# Side-chain swaps in an antibody Fv against a winged helix-turn-helix regulator

The target was a winged helix-turn-helix transcriptional regulator, or possibly one domain of it.

Target sequence: MNSAIDKDSDDDRVFKALASPVRRRILDELKVSPRTTGSLCARFSELDRTTVLQHLRVLERAELVSGRKAGRERHLSLAPLPIKRIHDRWIGGYMNAAVDLLARLDGE

Starting Fv: VH: QVQLVQSGAEVKKPGASVKVSCKAFGYTFTDDEIHWVRQAPGQGLEWVGWILPDDGKTNYAQKFQGRVTMTRDTSISTAYMELSRLRSDDTAVYYCAREDFWEDGFDIWGQGTMVTVSS VL: DIQMTQSPSSVSASVGDRVTIACRASESVDKILNWYQQRPGKAPQLLIYAAKTLQSGVPSRFSGSGSGTDFTLTINSLQPEDFATYYCQQQKSDPLTFGGGTKLEIK

The two are predicted to dock like this:
Amino acid sequence: MNSAIDKDSDDDRVFKALASPVRRRILDELKVSPRTTGSLCARFSELDRTTVLQHLRVLERAELVSGRKAGRERHLSLAPLPIKRIHDRWIGGYMNAAVDLLARLDGE
Amino acid sequence: QVQLVQSGAEVKKPGASVKVSCKAFGYTFTDDEIHWVRQAPGQGLEWVGWILPDDGKTNYAQKFQGRVTMTRDTSISTAYMELSRLRSDDTAVYYCAREDFWEDGFDIWGQGTMVTVSS
Amino acid sequence: DIQMTQSPSSVSASVGDRVTIACRASESVDKILNWYQQRPGKAPQLLIYAAKTLQSGVPSRFSGSGSGTDFTLTINSLQPEDFATYYCQQQKSDPLTFGGGTKLEIK
Repeated sequence: MNSAIDKDSDDDRVFKALASPVRRRILDELKVSPRTTGSLCARFSELDRTTVLQHLRVLERAELVSGRKAGRERHLSLAPLPIKRIHDRWIGGYMNAAVDLLARLDGE
Repeated sequence: QVQLVQSGAEVKKPGASVKVSCKAFGYTFTDDEIHWVRQAPGQGLEWVGWILPDDGKTNYAQKFQGRVTMTRDTSISTAYMELSRLRSDDTAVYYCAREDFWEDGFDIWGQGTMVTVSS
Repeated sequence: DIQMTQSPSSVSASVGDRVTIACRASESVDKILNWYQQRPGKAPQLLIYAAKTLQSGVPSRFSGSGSGTDFTLTINSLQPEDFATYYCQQQKSDPLTFGGGTKLEIK
């Protein structure tokens, strides 16, 4: 993904991935610590396993989540660099108030 | 087109070894486990084990420990299963199958390799 | 190891019939249960994963249900191409295990 079109496509994937309350909750869980797929499914008990996996796939395609397998467990980690790129390119230039709000929401 | 293509049928004598190949096409070979499943004539499916091509880690069913070795060559996107000290009850069709990392199920299967062990 | 028990081992049915196949695990596999269809002389094909989700290209006359230890595959309005052997499989823990299979034959 080295072309200017690919960079625009990457940013679009990140924005689309962040435009879901469920996916933002998943990222918040992974911000605290790495988790297994089973652990995430248990924390999202209102959703079917397939639905959680579909959300994880969207996050993986946006490079916001990475995973490794240990036995039958899939261990998932936050990959925060795309969020930093979005902040630096699109958000940080719009006002200190937006940055201050994001810092307060990131939890103290 | 995502597919797995296996090597041809083999006829072996008891005590010999067989090595079956499974070449992957149309996806990133290193991302997904390759599982091996066998089926004796007229019988059900039996799991043999898996290999993760990324790092070469394996896990084998207890029944095959010490007789099976799974390897891969990432430069040609090919997985291998070698079964040694063959006996007549190893006669079966041997399948390779892909497990996608992010979804359940074996979504792509090879065509199968018949291994016949006869005296 | 998790034992998978399928019933019946065979069933005889006519085109247009409804068939239900049962699969029971010796311990909970949550929803990590798959179904495969195998036609004579062919490799198995993934039919249903995660207990109830149809694989791409699978007709809607197939459905799966269950969670934990008890699962069913239902085929509504059988077609000639549905006469095959069906296997359930747990993918919760190694060693991965299959049911013994259910052969669906034309009456």

The site combined a helical face, including target Arg49, Leu56, Arg57 and Glu60, with the strands and loop running from Gly67 to Leu76. In the starting model, heavy Phe101 and heavy Trp102 lay against this surface, while heavy Glu33, heavy Glu99, heavy Asp104 and light Asp94 formed salt bridges to it.

All structures here were computed, and each outcome came from a computed assessment of the interface, with nothing measured. Numbering is sequential along each chain, and binder residues are marked heavy or light. Each mutant was compared with the parent sequence, meaning the best design up to that point.

## Heavy Glu103Leu

The predicted binding call for heavy Glu103Leu was an improvement on the parent sequence. In CDR-H3, the glutamate had only grazed target Arg74, and leucine made similarly slight contact with Arg57 and Arg74. Next door, heavy Trp102 gained a hydrogen bond to target Glu60 and packing against Arg74. Light Tyr49 replaced light Thr53 against target Thr50, and light Ile32 left target Arg49. The benefit may have been indirect, through a better-seated tryptophan. The swap was carried forward.

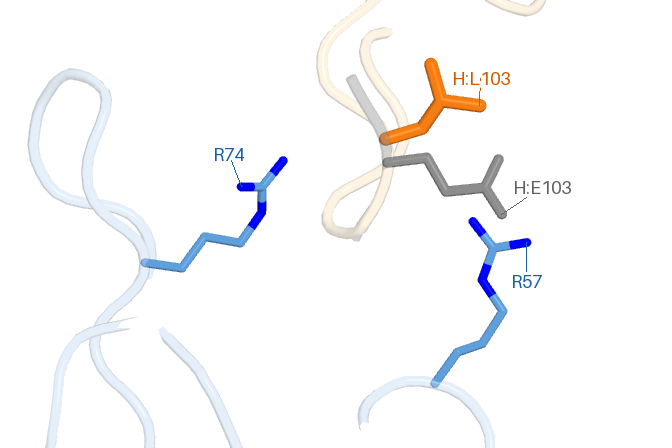
Heavy Glu103Leu beside target Arg57 and Arg74, with the old side chain gray, the new one orange and target residues blue. The close-ups each come from a single predicted structure, whose polar contacts are dashed; some don't hold up in repeat predictions, and the text doesn't count them.

## Heavy His35Glu

With heavy His35Glu in place, the Fv was expected to bind far worse. The CDR-H1 histidine had only brushed target Arg72, and the mutant could not be placed reliably on the target. So little contact did not explain the loss, though a new charge might have disturbed the base of the binding loops.

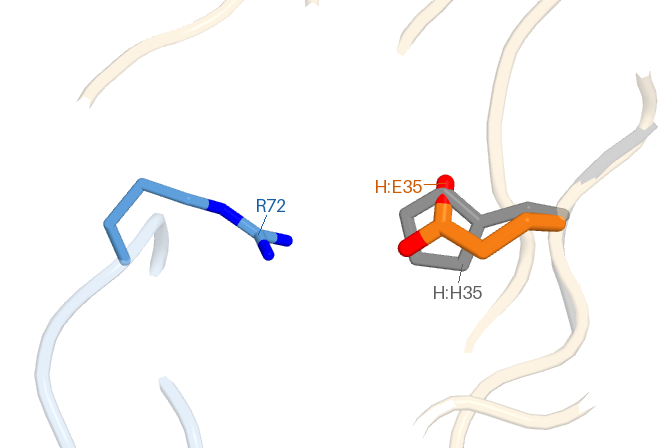
Heavy His35Glu near target Arg72, with the mutant laid onto the parent's pose.

## Heavy Glu33Leu

The heavy Glu33Leu mutant was one to drop, with far worse predicted binding. The CDR-H1 glutamate had formed a salt bridge with target Arg72, and no trustworthy complex emerged with leucine. The missing charge was a likely cause.

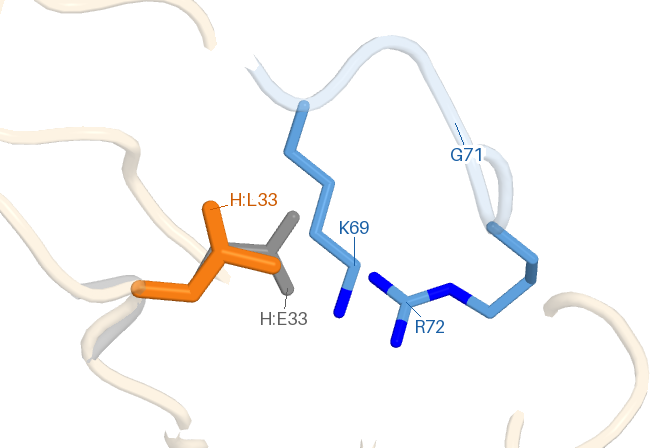
Heavy Glu33Leu superimposed on the parent's pose, with target Lys69, Gly71 and Arg72.

## Heavy Glu99Asp + Phe101Glu + Asp104Trp

Heavy Glu99Asp + Phe101Glu + Asp104Trp was classed as strongly affinity-reducing in the prediction. Heavy Glu99 had paired with target Lys69 and Arg72, and heavy Asp104 with target Arg49 and Arg74. Heavy Phe101 had covered target Gly67 through Lys69, Arg74 and Leu76. The mutant had no dependable binding mode, and the blame could not be divided among the shortened acid, the lost ring and the added bulk.

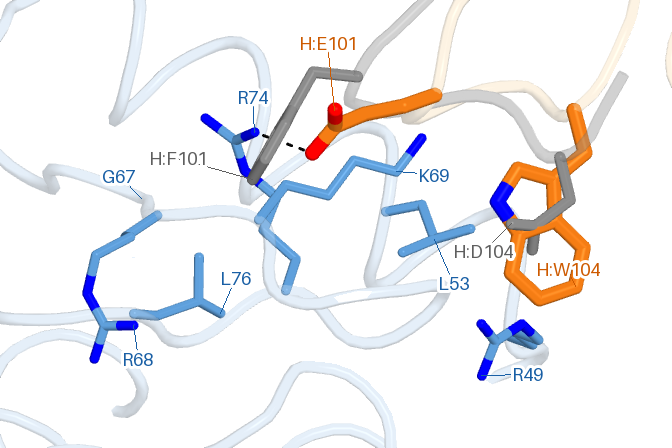
Heavy Phe101Glu + Asp104Trp among target residues including Arg49, Lys69, Arg74 and Leu76.

## Heavy Leu103Tyr

Predicted binding after heavy Leu103Tyr was, tentatively, unchanged. Where leucine had hardly touched, tyrosine packed against target Leu53, Gln54 and Arg57 and made a backbone hydrogen bond to Arg74. However, heavy Trp102 lost its hydrogen bond to target Glu60, and heavy Asp100 lost its salt bridge to target Arg57. Gains and losses may have cancelled, and leucine stayed.

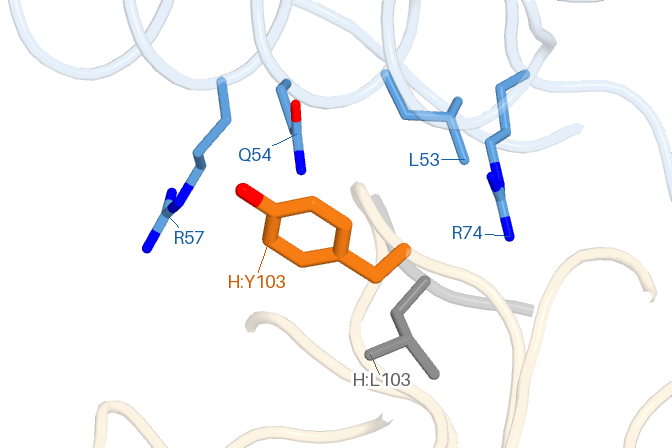
Heavy Leu103Tyr with target Leu53, Gln54, Arg57 and Arg74.

## Heavy Trp102Asn

For heavy Trp102Asn, the computed call was much weaker binding than the parent sequence. The tryptophan had rested against target Leu56, Arg57, Glu60, Arg74 and Leu76, spanning helix and strand. With asparagine the placement became uncertain, probably because a small amide cannot replace that broad nonpolar surface.

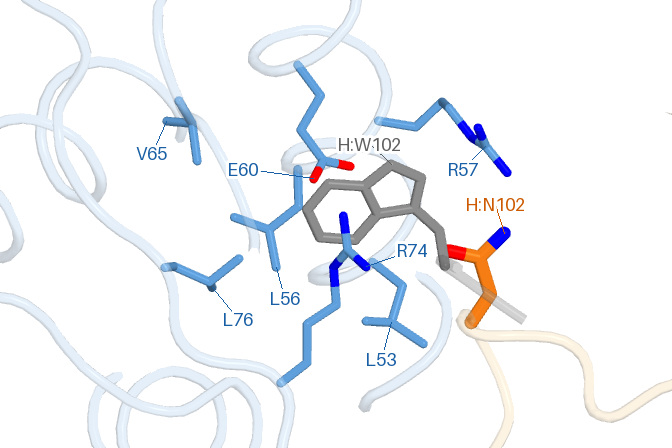
Heavy Trp102Asn amid target residues including Leu56, Arg57, Glu60, Arg74 and Leu76.

## Heavy Asp104Ser

Carrying heavy Asp104Ser, the Fv was predicted to bind far worse. The aspartate had bridged target Arg49 and Arg74, and the serine mutant found no convincing pose. A hydroxyl can hydrogen-bond, but presumably could not stand in for a negative charge between arginines.

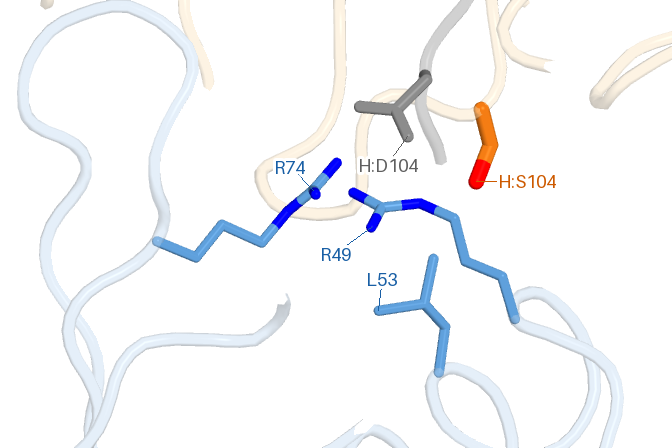
Heavy Asp104Ser laid onto the parent's pose, with target Arg49, Leu53 and Arg74.

## Heavy Asp55Ile

The heavy Asp55Ile mutant brought no real gain or loss in modelled binding. Neither residue at this CDR-H2 position held a consistent contact with the target, which probably explained the tolerance. Aspartate was retained.

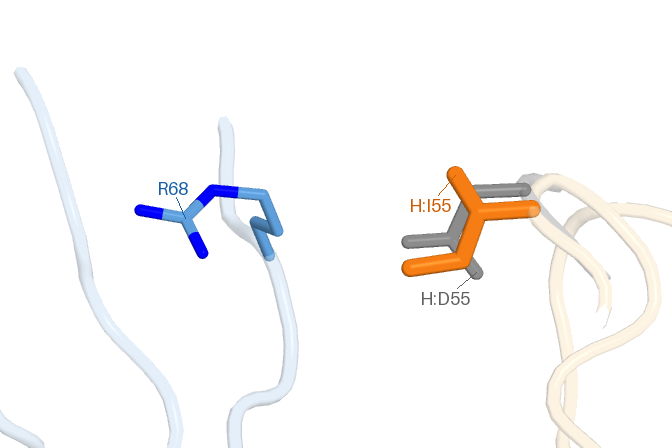
Heavy Asp55Ile shown with target Arg68.

## Heavy Asp104Gln

The prediction classed heavy Asp104Gln as strongly affinity-reducing. In place of a complex with salt bridges to target Arg49 and Arg74, there was no reliable arrangement. A short and a longer neutral polar residue had now both fared badly, suggesting that the charge itself mattered.

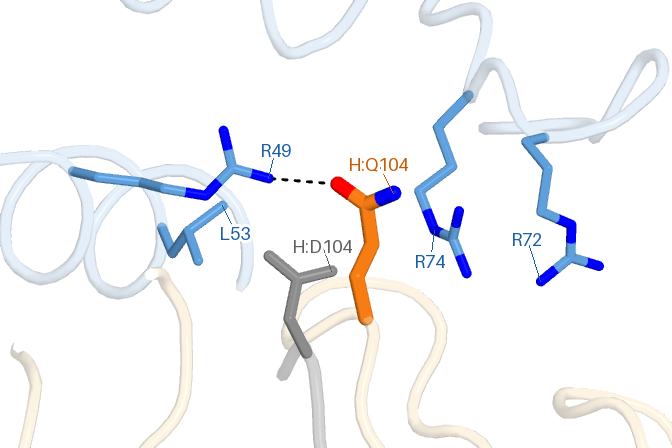
Heavy Asp104Gln with target Arg49, Leu53, Arg72 and Arg74.

## Heavy Phe101Tyr

Computed binding after heavy Phe101Tyr was tentatively reduced. Phenylalanine had lain across the target's strands, with a backbone hydrogen bond to Arg74. The added hydroxyl may have been crowded or poorly solvated there, but the mutant's pose was too uncertain to tell.

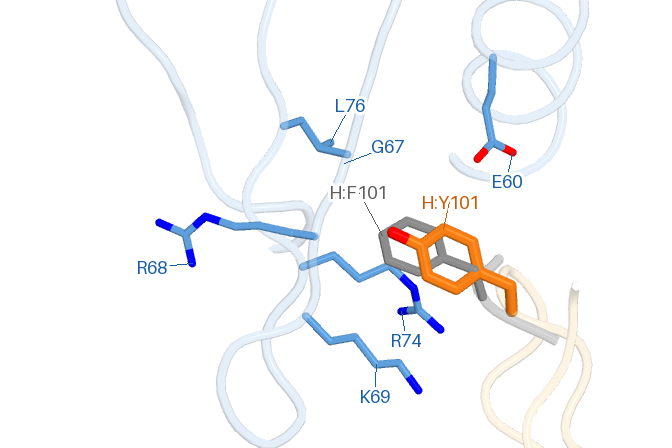
Heavy Phe101Tyr with target Glu60, Gly67, Arg68, Lys69, Arg74 and Leu76.

## Heavy Leu103Lys

The call for heavy Leu103Lys was essentially unchanged predicted binding. Replacing the lightly engaged leucine put a positive charge near target Arg57 and added a backbone hydrogen bond to Arg74. Light Ile32 and light Thr53 regained their contacts, while heavy Trp102 lost its hydrogen bond to target Glu60 and its packing against Arg74. This looked like another even trade, and leucine remained.

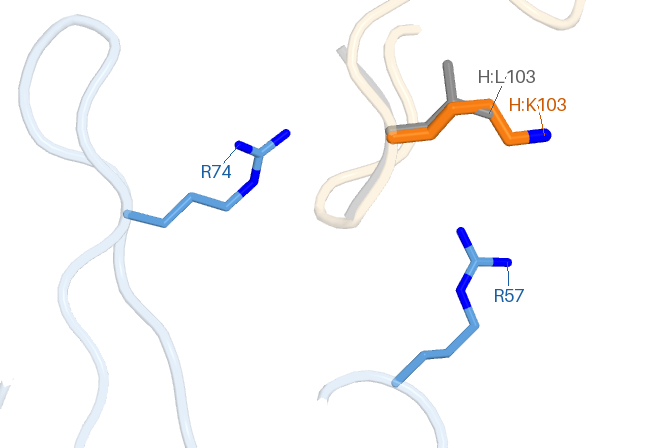
Heavy Leu103Lys beside target Arg57 and Arg74.

## Heavy Asp31Lys

With heavy Asp31Lys in place, the Fv plausibly bound better, according to the prediction. The CDR-H1 aspartate had no lasting target contact, whereas lysine formed a salt bridge with target Glu60 and a hydrogen bond to the Gly67 backbone. Its length and charge apparently suited this acidic spot in a mostly basic site. The swap joined the parent sequence.

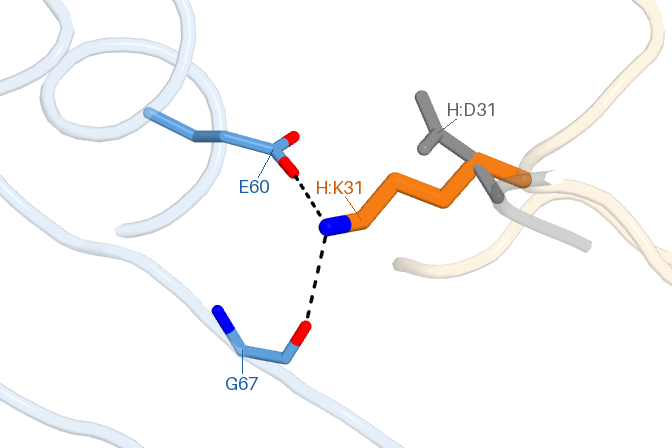
Heavy Asp31Lys with target Glu60 and Gly67.

## Heavy Leu103Phe

The heavy Leu103Phe mutant was a drop, predicted to bind worse. Unlike leucine, the ring packed against target Leu53, Gln54 and Arg57. Some polar contacts appeared elsewhere, but heavy Lys31 lost target Gly67, heavy Asp100 lost target Arg57, and heavy Trp102 lost target Arg74. Tyrosine had made a similar trade at no cost in an earlier parent sequence, so the contacts did not fully explain the difference.

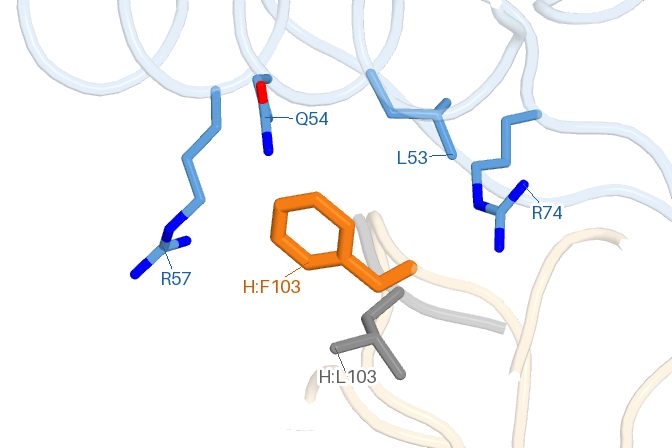
Heavy Leu103Phe with target Leu53, Gln54, Arg57 and Arg74.

## Heavy Asp32Ser + Glu33Asn + Leu52Glu

Heavy Asp32Ser + Glu33Asn + Leu52Glu was computed to be strongly affinity-reducing. Heavy position 32 had no regular contact before or after. Heavy Asn33 gave up the glutamate's packing against target Lys69 and its salt bridge to Arg72, while heavy Glu52 gained a hydrogen bond to the target Gly71 backbone. Losing heavy Glu33 was a reasonable suspect, although this mutant did not isolate it.

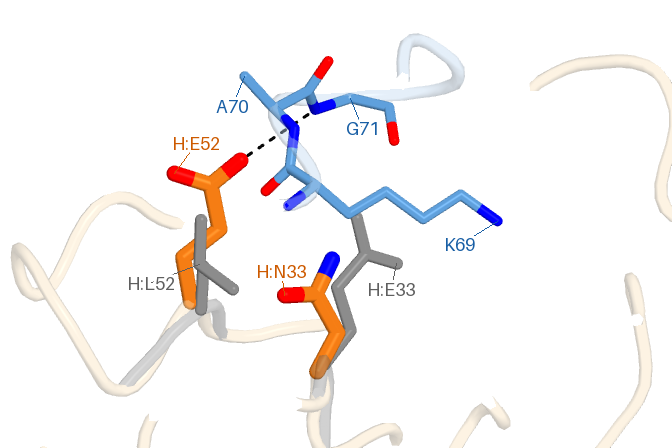
Heavy Glu33Asn + Leu52Glu near target Lys69, Ala70 and Gly71, with the parent laid onto the new pose.

## Heavy Leu52Tyr

Predicted binding after heavy Leu52Tyr was tentatively improved. The CDR-H2 leucine had not engaged the target consistently, but tyrosine packed against target Lys69 and hydrogen-bonded to its backbone. Heavy Glu33 gained a salt bridge to that lysine and heavy Trp50 settled against target Gly71, although heavy Lys31 lost its bond to target Gly67. A ring tipped with a hydroxyl seemed well suited to this strand, and the swap was kept.

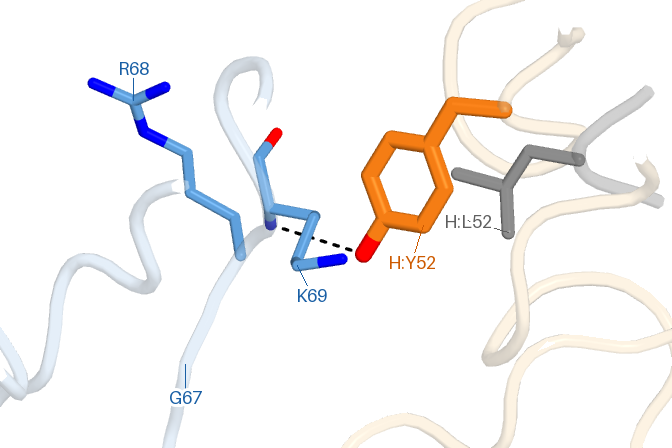
Heavy Leu52Tyr with target Gly67, Arg68 and Lys69.

## Heavy Glu33Leu on the updated parent sequence

In this background, the call for heavy Glu33Leu was greatly weakened predicted binding. Leucine packed against target Lys69 and Arg72 but could not keep the glutamate's salt bridges to them, and heavy Glu99 also lost its pairing with target Arg72. New contacts, including light Lys31 with target Asp48, did not compensate. The likely lesson was that packing could not replace charge here.

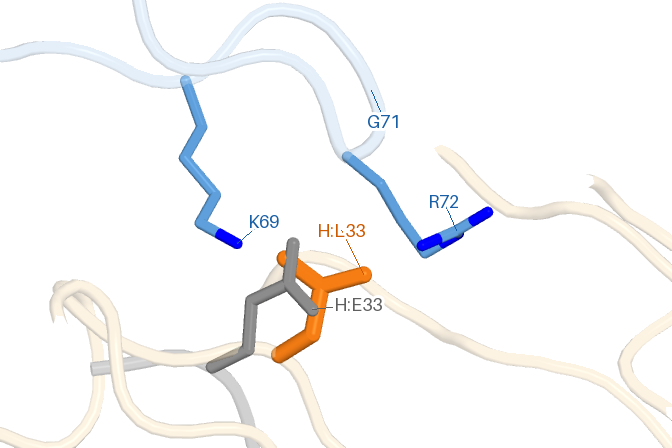
Heavy Glu33Leu with target Lys69, Gly71 and Arg72.

## Heavy Lys31His + heavy Asp100Glu + light Lys52Ser

With heavy Lys31His + heavy Asp100Glu + light Lys52Ser, the Fv was expected to bind better. Histidine replaced the salt bridge to target Glu60 with a hydrogen bond and packing. Heavy Glu100 kept the salt bridge to target Arg57 on a longer side chain, and light Ser52 gave up the lysine's pairing with target Asp48. A better fit along the helix was possible, but no single swap could be credited. All three were carried forward.

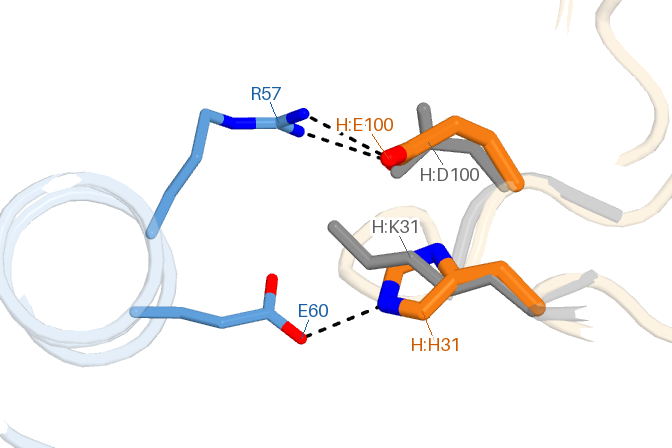
Heavy Lys31His + Asp100Glu with target Arg57 and Glu60.

## Heavy His31Asp + heavy Leu103Lys + light Gln91Ala

The heavy His31Asp + heavy Leu103Lys + light Gln91Ala mutant was dropped, with far worse modelled binding. Heavy Asp31 lost the histidine's hold on target Glu60, and heavy Lys103 only skimmed target Arg74. Target Arg72, which light Gln91 had merely brushed, gained a backbone hydrogen bond with light Ala91 and contacts with heavy Asp104 and light Leu96, but lost its salt bridge to light Asp94. Since lysine alone had been tolerated earlier, the other swaps or the combination seemed likelier causes.

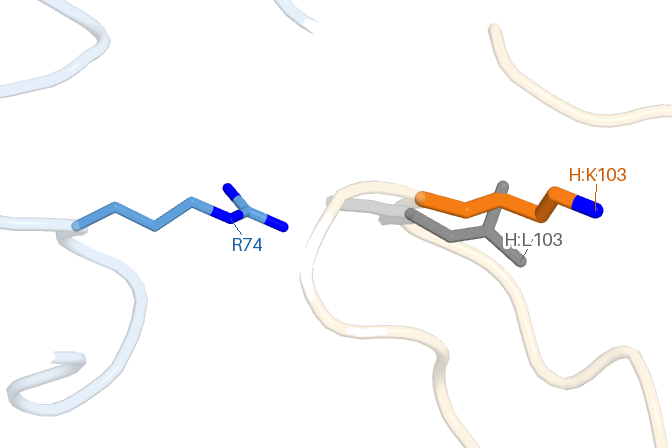
Heavy Leu103Lys beside target Arg74.

## The resulting design

The best design carried heavy Asp31His + Leu52Tyr + Asp100Glu + Glu103Leu together with light Lys52Ser. It was predicted to bind far better than the start, and its interface was modelled with confidence.

Final Fv: VH: QVQLVQSGAEVKKPGASVKVSCKAFGYTFTHDEIHWVRQAPGQGLEWVGWIYPDDGKTNYAQKFQGRVTMTRDTSISTAYMELSRLRSDDTAVYYCAREEFWLDGFDIWGQGTMVTVSS VL: DIQMTQSPSSVSASVGDRVTIACRASESVDKILNWYQQRPGKAPQLLIYAASTLQSGVPSRFSGSGSGTDFTLTINSLQPEDFATYYCQQQKSDPLTFGGGTKLEIK

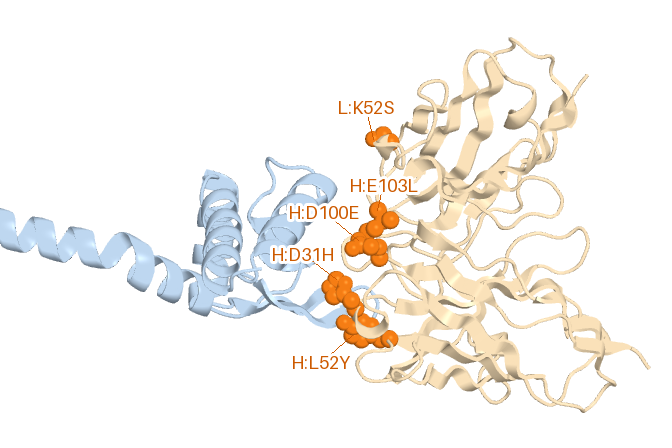
The whole final complex, with the target pale blue, the binder pale orange and side chains that differ from the start as orange spheres.

## What the predictions favored

The predictions favored acids facing the target's basic residues: heavy Glu33 at target Lys69 and Arg72, and heavy Asp104 between target Arg49 and Arg74. Heavy Glu99, heavy Glu100 and light Asp94 added salt bridges, though none was tested alone. The packing rested on aromatics, with heavy Phe101 across the strands and heavy Trp102 between helix and strand.

Around that core, they favored tyrosine at heavy 52 and a partner for target Glu60 at heavy 31, either lysine or, with its accompanying swaps, histidine. At heavy 103, leucine beat glutamate and phenylalanine, while tyrosine and lysine did about as well as leucine.

They argued against neutralizing heavy 33 or 104, replacing heavy Trp102 with a small polar residue, adding a hydroxyl to heavy Phe101, or putting glutamate at heavy 35.